# Designing an antibody Fv against a MoaD/ThiS family protein

Target, a bacterial MoaD/ThiS family protein: MAKVIIPFPLRKYAGNRREVIIDGDNLKETMELLLRQYPGLETINHDSALLSIFINNRLIRTGSEKWDTFILNNEDEIALIIPIAGG

Starting Fv, with heavy (H:) and light (L:) chains each numbered sequentially: VH: QVQLVQSGAEVKKPGSSVKVSCKASGGDFRKMGISWVRQAPGQGLEWMGSILRIFGLTNYAQKFQGRVTITADESTSTAYMELSSLRSEDTAVYYCARLHKFALDHWGQGTLVTVSS VL: DIQMTQSPSSVSASVGDRVTITCRASQGVNILLNWYQQKPGKAPKLLIYAADELQSGVPSRFSGSGSGTDFTLTISSLQPEDFATYYCQQTMSSFTFGQGTKVEIK

A model of the two together, with the target as the first chain:
């Protein structure tokens, strides 16, 4: 299970939560489960150059086709970052 | 290839407003973030604000909050920056730039705005 | 606001020299740090993003390093076209620029 930290402008689509817990085995599955639970987050499914993903404070530099290579453990943190949103 | 073309130089009086345009081509304007950065003569770069259309977001630097308005017209692929209540210290070159993965990777040519009596 | 302090304010160097410019943030910015080059009368040009990623079309003599609060731009062998002003920029919160470092011919 991993903690997904939601950027402030998208929290209205995630039940107004700063973070949500998703039970995915890798980044790709976790993002898919996140969108299934919170469909209003569809903007993170776009190939947008305005969203960055950090796992445990490390930037994911690959595209979505490689997200299944990032294996997730309990207590892992996934931060979704939009450049002008702040915290 | 993304290109950003800005409107021409302007001379303004104190207390007036200026609206600078930034026309984008060579990309999907709806997915572009557009930032505005100014540079006073002999000075460094100063971020004014940004617009991210895909997220419905506009954010301004604290210094300019209340005086700056950044908008975009999707139908013409044009972003705008309007600065009101102009003072002489607002004399600067105003740039628009594409925001892409936390960096300003393409810049307009700049627009000189001179504020003088 | 996160303040960005560049050192030095200017450097006088010869072609072929190694030039190092530092940038310090008033609080942690992870790797969300960019470097730009600006020549007189021109718009800035992106060199480095995400602390160490070289922008497409930028010569490999430019490199970036650092994380957290301390960052470095290095030009391994200065060329005539590298005489310019260099700016760091953090994008963690707001988009604060450093004050600039002018690289001049000795």
């Amino acid at each position: 299970m991993a903690k997904v930290i939601i950027p402030f402008p998208l929290r209205k689509y995630a039940g107004n939560r700063r973070e949500v817990i998703i039970d995915g085995d890798n980044l790709k599955e976790t993002m898919e489960l996140l969108l299934r639970q919170y469909p209003g987050l569809e903007t993170i499914n776009h190939d947008s150059a305005l969203l960055s993903i950090f796992i445990n404070n490390r930037l994911i530099r690959t595209g979505s086709e490689k997200w299944d290579t990032f294996i997730l453990n309990n207590e892992d943190e996934i931060a979704l970052i939009i450049p002008i949103a702040g915290g | 290839q993304v290109q950003l073309v800005q409107s021409g130089a302007e001379v303004k009086k104190p207390g007036s407003s200026v609206k600078v345009s930034c026309k984008a081509s060579g990309g999907d304007f709806r997915k572009m973030g557009i930032s505005w950065v100014r540079q006073a003569p002999g000075q460094g770069l100063e971020w004014m604000g940004s617009i991210l259309r895909i997220f419905g977001l506009t954010n301004y630097a604290q210094k300019f909050q209340g005086r700056v308005t950044i908008t975009a017209d999707e139908s013409t692929s044009t972003a705008y920056m309007e600065l009101s209540s102009l003072r002489s210290e607002d004399t600067a070159v105003y740039y628009c730039a594409r925001l892409h993965k936390f960096a300003l990777d393409h810049w307009g040519q700049g627009t000189l705005v001179t504020v003088s009596s | 606001d996160i303040q960005m302090t560049q050192s030095p304010s200017s450097v006088s160097a010869s072609v072929g020299d190694r030039v190092t410019i530092t940038c310090r943030a008033s609080q942690g910015v992870n790797i969300l740090l960019n470097w730009y080059q600006q020549k007189p009368g021109k718009a800035p040009k992106l060199l480095i993003y995400a602390a160490d990623e070289l922008q497409s079309g930028v010569p490999s003599r430019f490199s970036g390093s650092g994380s957290g609060t301390d960052f470095t731009l290095t030009i391994s062998s200065l060329q005539p076209e590298d005489f310019a002003t260099y700016y760091c920029q953090q994008t963690m919160s707001s988009f604060t620029f450093g004050q600039g470092t002018k690289v001049e011919i000795k």

All structures and outcomes here were computed from predicted interfaces, and none was measured.

## The light-chain loops

In the first step, the L:I31->V variant seemed, by prediction, to bind more strongly than the starting Fv. Both side chains rested on the target's L59, but with valine the backbone of L:A50 gained a hydrogen bond to the target's R61. Losing a methyl group may have let the neighboring loop settle closer. This became the working design.

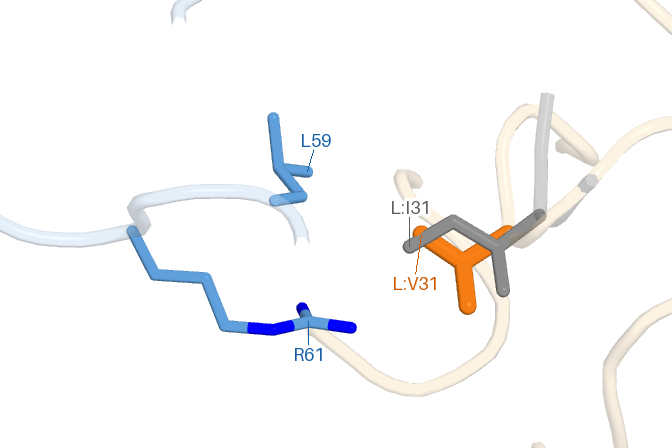
L:I31->V near L59 and R61, with the old side chain gray, the new one orange and target residues blue. These views use one predicted model apiece and draw its polar contacts as dashes; the discussion ignores those that don't recur across predictions.

For L:S94->A, the predicted binding outlook was likely neutral. Neither residue held a steady contact with the target, so the hydroxyl apparently mattered little. Serine stayed.

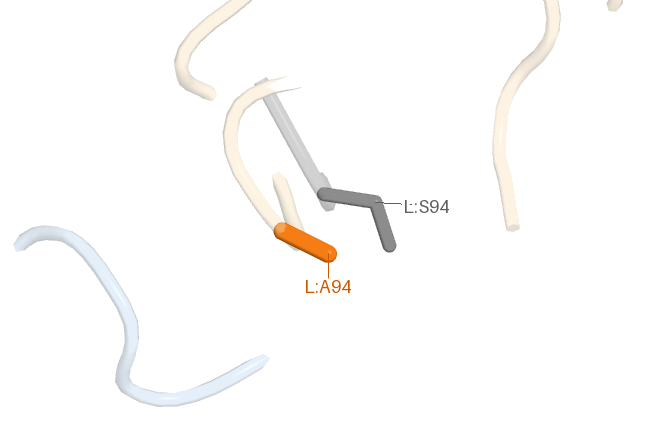
L:S94->A, with no target residue close enough to draw.

## The heavy-chain loops around L50 and P83

H:L52->D was a predicted regression from the working design. This CDR-H2 leucine had lain against the target's L50, P83 and I84. Aspartate hydrogen-bonded to S48 and the L50 backbone but left P83 and I84, and the pose shifted, costing H:N59 its bond to the I84 backbone. The new polar bonds probably could not repay placing a charge among nonpolar residues.

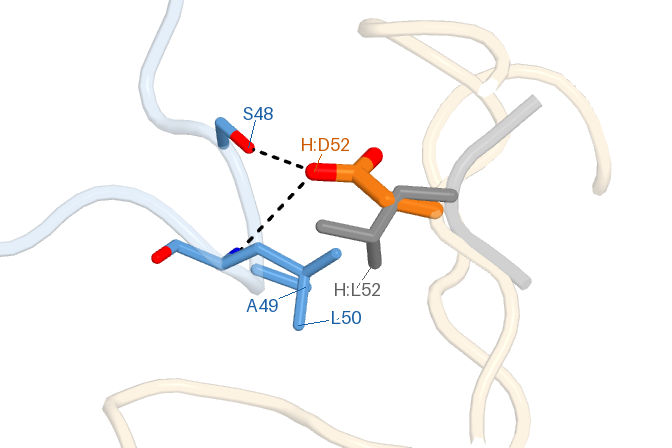
H:L52->D near the target's S48, A49 and L50, with the old binder laid onto the new pose.

With H:F102->Y, computed association was on par with the working design. The CDR-H3 ring kept the target's S52, gave up P83, and gained L59 and a hydrogen bond to the I60 backbone. The trade appeared even, and phenylalanine remained.

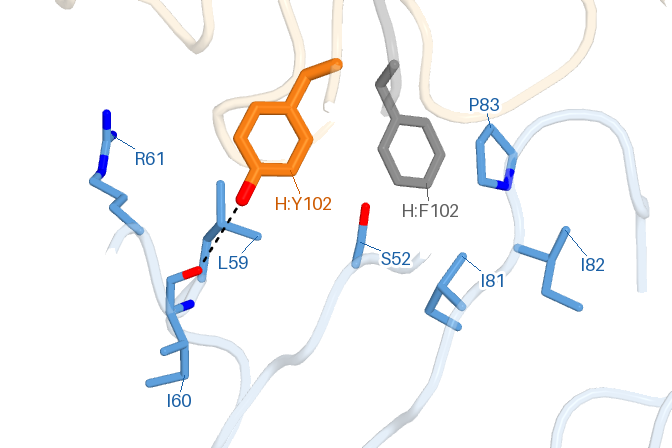
H:F102->Y among target residues including S52, L59, I60 and P83.

Once H:I54->V + H:F55->L + H:L57->S + L:V31->S were made, the binder was expected to grip far more loosely. The original residues had touched, respectively, the target's D47; L10, L50 and I82; P9, I84 and A85; and L59. Afterward, no reliable pose emerged. Shrinking them together probably removed too much nonpolar surface, though no single swap could be blamed. The set was dropped.

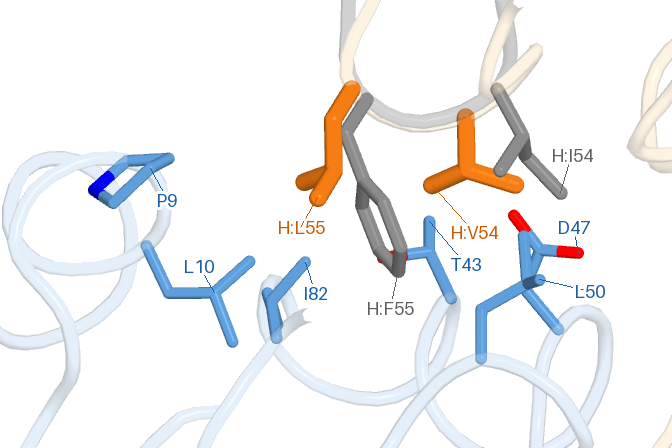
H:F55->L and H:I54->V near the target's L10, D47, L50 and I82.

The H:I51->H + H:L99->V + H:F102->L variant seemed to bind less strongly in the model and was also set aside. H:51 went from grazing the target's I84 to having no lasting contact, H:99 moved from P83 to L50, and H:102 kept P83 but exchanged S52 for L50 and a backbone bond with A49. H:S50, H:L52 and H:N59 all lost contacts with I84, which may have outweighed the gains.

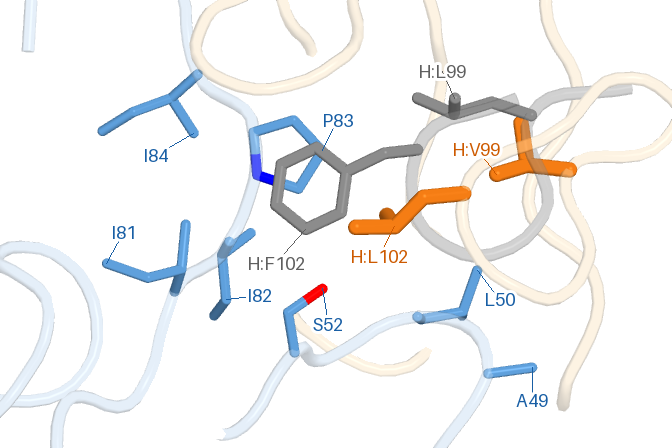
H:F102->L and H:L99->V near the target's A49, L50, S52 and P83.

The predicted outlook for H:N59->D was likely positive. Asparagine had hydrogen-bonded to the target's I84 backbone; aspartate bonded to the A85 backbone instead and lay against both residues. A carboxylate accepts hydrogen bonds well from backbone NH groups, which may explain the gain despite small packing losses elsewhere. The swap joined the working design.

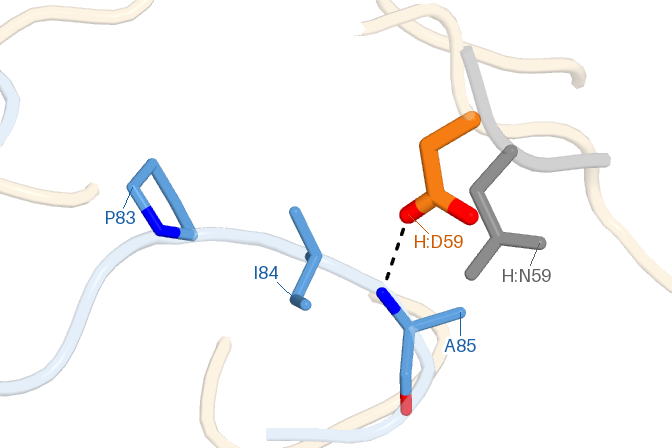
H:N59->D beside the target's P83, I84 and A85.

## R61 and the hydrophobic surface

L:E53->D brought no predicted change from the working design. Both acids formed a salt bridge with the target's R61, suggesting that the flexible arginine could reach either length. Glutamate stayed.

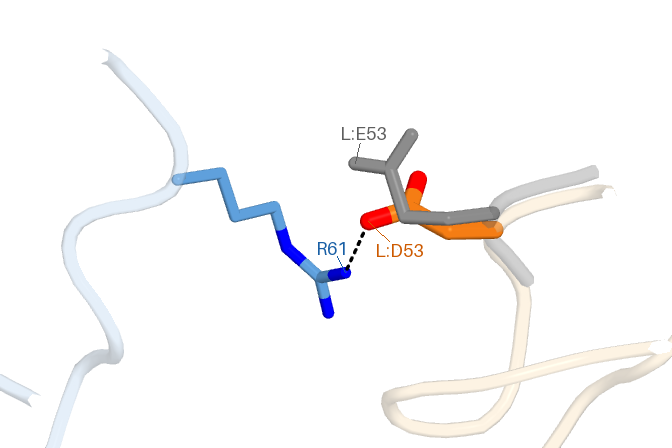
L:E53->D beside the target's R61.

For the binder carrying H:G33->R, computed association was heavily disfavored. This CDR-H1 glycine had only brushed the target's L50, and with arginine the complex had no dependable pose. A residue with little contact can still matter by leaving room, and a long, charged side chain probably did not fit. Glycine was retained.

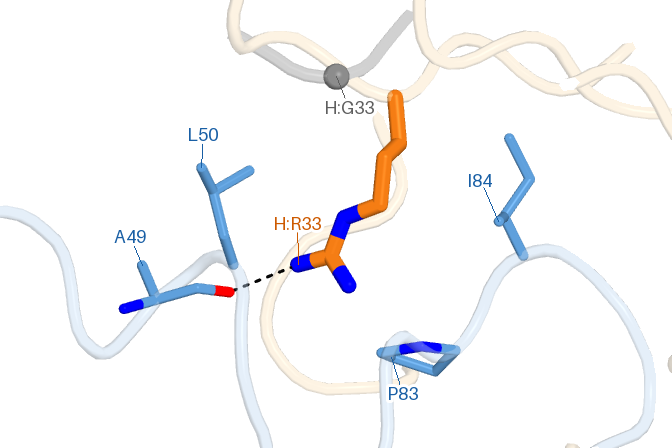
H:G33->R near the target's A49, L50, P83 and I84.

With L:F95->W in place, the expected grip was about as tight as the working design's. The larger CDR-L3 ring spread from the target's P83 onto I84 and A85. L:S94 gained a backbone bond with A85, and H:K101 bonded to the S48 and L51 backbones, while H:F102 lost L51. The richer contacts did not explain the flat result, and the swap was not adopted here.

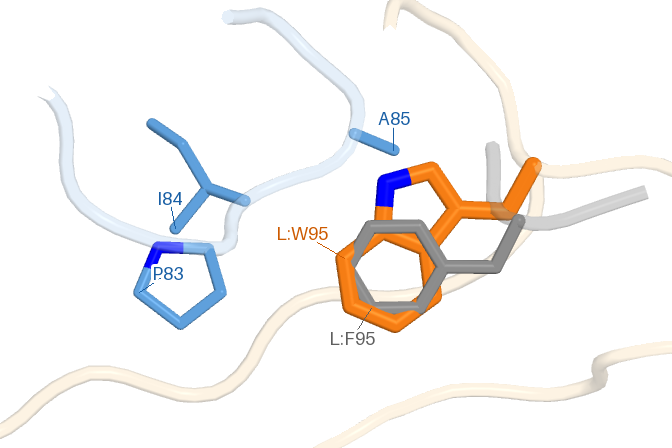
L:F95->W against the target's P83, I84 and A85.

The H:F55->W + H:G56->D + L:D52->Q + L:E53->D variant seemed, in the prediction, to bind more strongly. Tryptophan kept phenylalanine's packing on the target's L10, L50 and I82 and added a hydrogen bond to T43, a plausible use for its ring NH. H:56 had no stable contact before or after. L:Q52 leaned on R61 in place of the former salt bridge, while L:D53 preserved the other bridge. The swaps entered the working design together, with their individual shares unresolved.

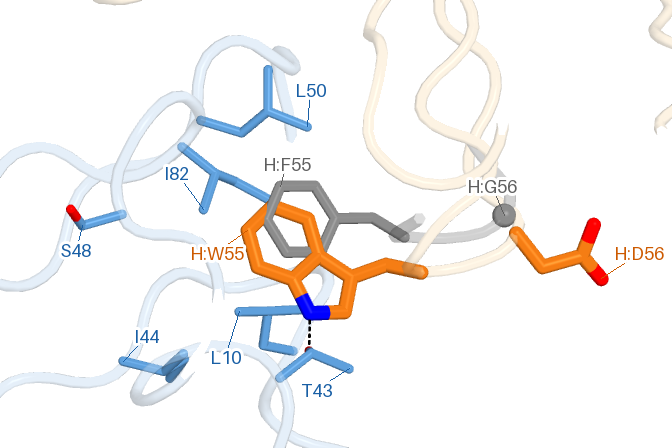
H:F55->W and H:G56->D near the target's L10, T43, L50 and I82.

H:M32->N + H:L57->I + L:F95->W had a likely positive computed outlook. H:32 still only skimmed the target around L50, H:57 kept P9 but released I84, and L:W95 again covered P83, I84 and A85. Elsewhere, H:W47 reached A85, H:W55 reached I44 and H:K101 bonded to the S48 backbone, though H:L52 lost I84. Since L:F95->W alone had been neutral, the gain presumably involved the other swaps or the altered background. All were carried forward.

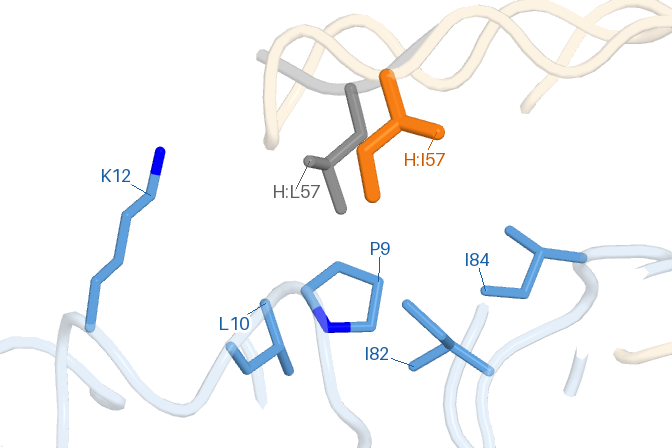
H:L57->I near target residues including P9, L10 and I84.

## The CDR1 loops and the P83–A85 stretch

L:N30->T was predicted to leave binding about unchanged. Asparagine had rested on the target's F54 and hydrogen-bonded to the N57 backbone, whereas threonine hardly reached F54. Those contacts apparently contributed little, but asparagine was kept.

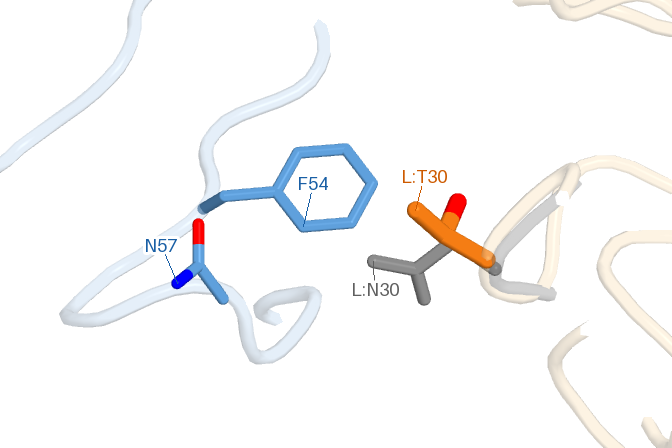
L:N30->T beside the target's F54 and N57.

For H:K31->Y + H:N32->V + L:W95->H, modelled association was strongly disfavored relative to the working design. H:31 went from brushing the target's A49 and L50 to lying on T43 and H46, while H:32 remained marginal. Histidine kept P83 and bonded to its backbone but uncovered I84 and A85. H:W55 also lost I44, and H:K101 its S48 bond. Either region could have caused the drop, and the set was discarded.

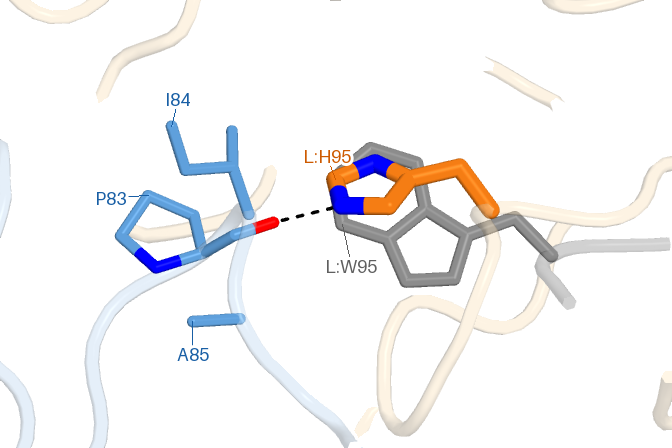
L:W95->H beside the target's P83, I84 and A85.

Once L:V31->M was made, the binder was expected to hold the target more loosely. Valine had sat against the target's L59, whereas methionine only glanced off L59 and R61. Together with the earlier isoleucine result, this suggested a preference for a compact nonpolar side chain. Valine stayed.

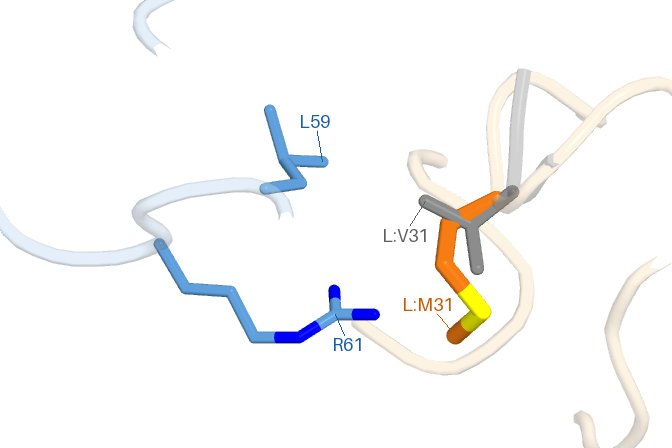
L:V31->M near the target's L59 and R61.

The H:L99->F variant seemed to bind far less strongly in the model and was not kept. Both residues touched the target's P83, but with phenylalanine, H:K101 lost its bonds to the S48 and L51 backbones, and H:F102 exchanged I81 for L59. The bulkier ring probably disturbed the seating of CDR-H3.

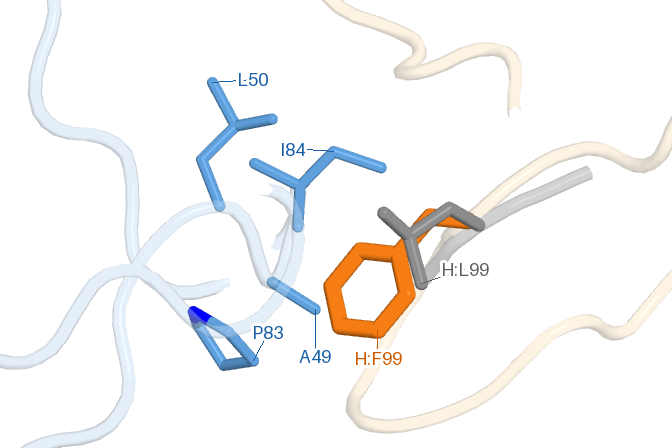
H:L99->F near the target's A49, L50, P83 and I84.

## CDR-H2 and its light-chain partners

The predicted outlook for H:W55->F + L:Q52->D + L:W95->F was likely negative. Both phenylalanines touched the same target residues as the tryptophans had, and L:D52 regained its salt bridge with R61, but the hydrogen bond from H:55 to T43 disappeared. That loss and the smaller rings were plausible causes, though the combination could not separate them. The working design stood.

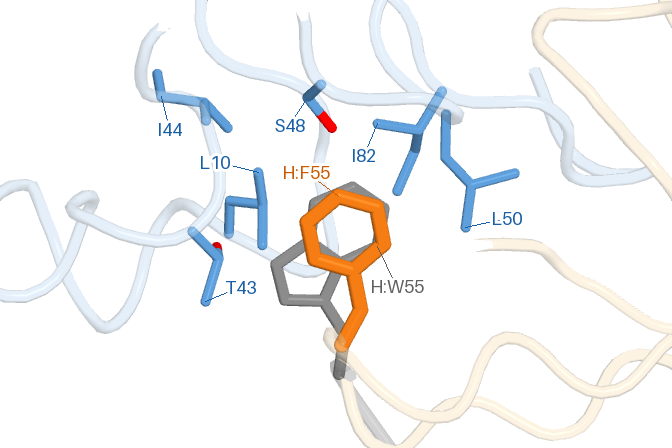
H:W55->F among target residues including L10, T43, I44, L50 and I82.

H:L52->N was a large predicted regression and was not adopted. Asparagine kept the target's L50 but lost P83. H:D59 shifted its backbone partner from A85 to G86, and L:S94 lost its A85 bond. Since aspartate and uncharged asparagine both fared poorly, the likely problem was replacing a hydrophobic side chain with a polar one.

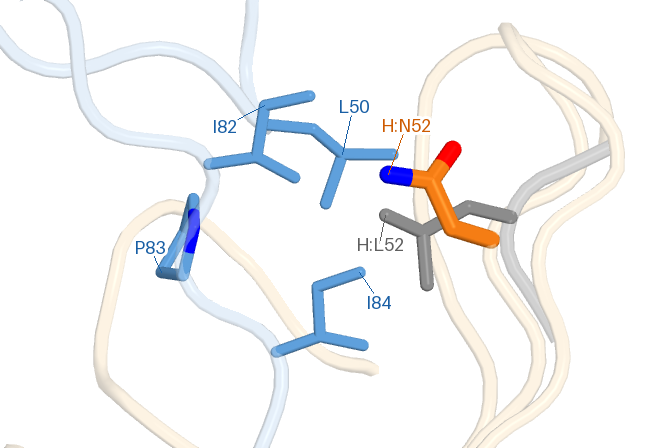
H:L52->N near the target's L50, I82, P83 and I84.

## The whole interface

The best design carried H:M32->N + H:F55->W + H:G56->D + H:L57->I + H:N59->D + L:I31->V + L:D52->Q + L:E53->D + L:F95->W. It was predicted to bind far better than the starting Fv, with a confidently modelled interface.

Its sequence: VH: QVQLVQSGAEVKKPGSSVKVSCKASGGDFRKNGISWVRQAPGQGLEWMGSILRIWDITDYAQKFQGRVTITADESTSTAYMELSSLRSEDTAVYYCARLHKFALDHWGQGTLVTVSS VL: DIQMTQSPSSVSASVGDRVTITCRASQGVNVLLNWYQQKPGKAPKLLIYAAQDLQSGVPSRFSGSGSGTDFTLTISSLQPEDFATYYCQQTMSSWTFGQGTKVEIK

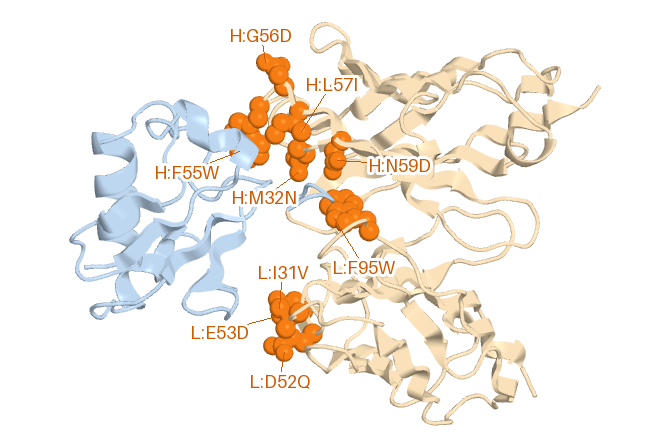
The final complex, with the target pale blue, the binder pale orange and side chains that differ from the start as orange spheres.

The predictions favored nonpolar coverage of the target's L50 and its I81–A85 stretch. That meant leucine at H:52 and H:99, an aromatic ring at H:102 and L:95, and the small glycine at H:33. Tryptophan at H:55, spanning L10, T43, I44, L50 and I82, and isoleucine at H:57, on P9, belonged to favored combinations but were never shown to help alone.

Around this core, the predictions favored aspartate at H:59 for the A85 backbone, valine at L:31 for L59, and keeping H:K101 bonded to the S48, A49 and L51 backbones. Either acid at L:53 served R61, and a second salt bridge there appeared unnecessary. L:30 and L:94 tolerated the modest swaps tried.

They argued against polar residues at H:52, extra bulk at H:33 or H:99, a long side chain at L:31, and shrinking several hydrophobic contact residues at once.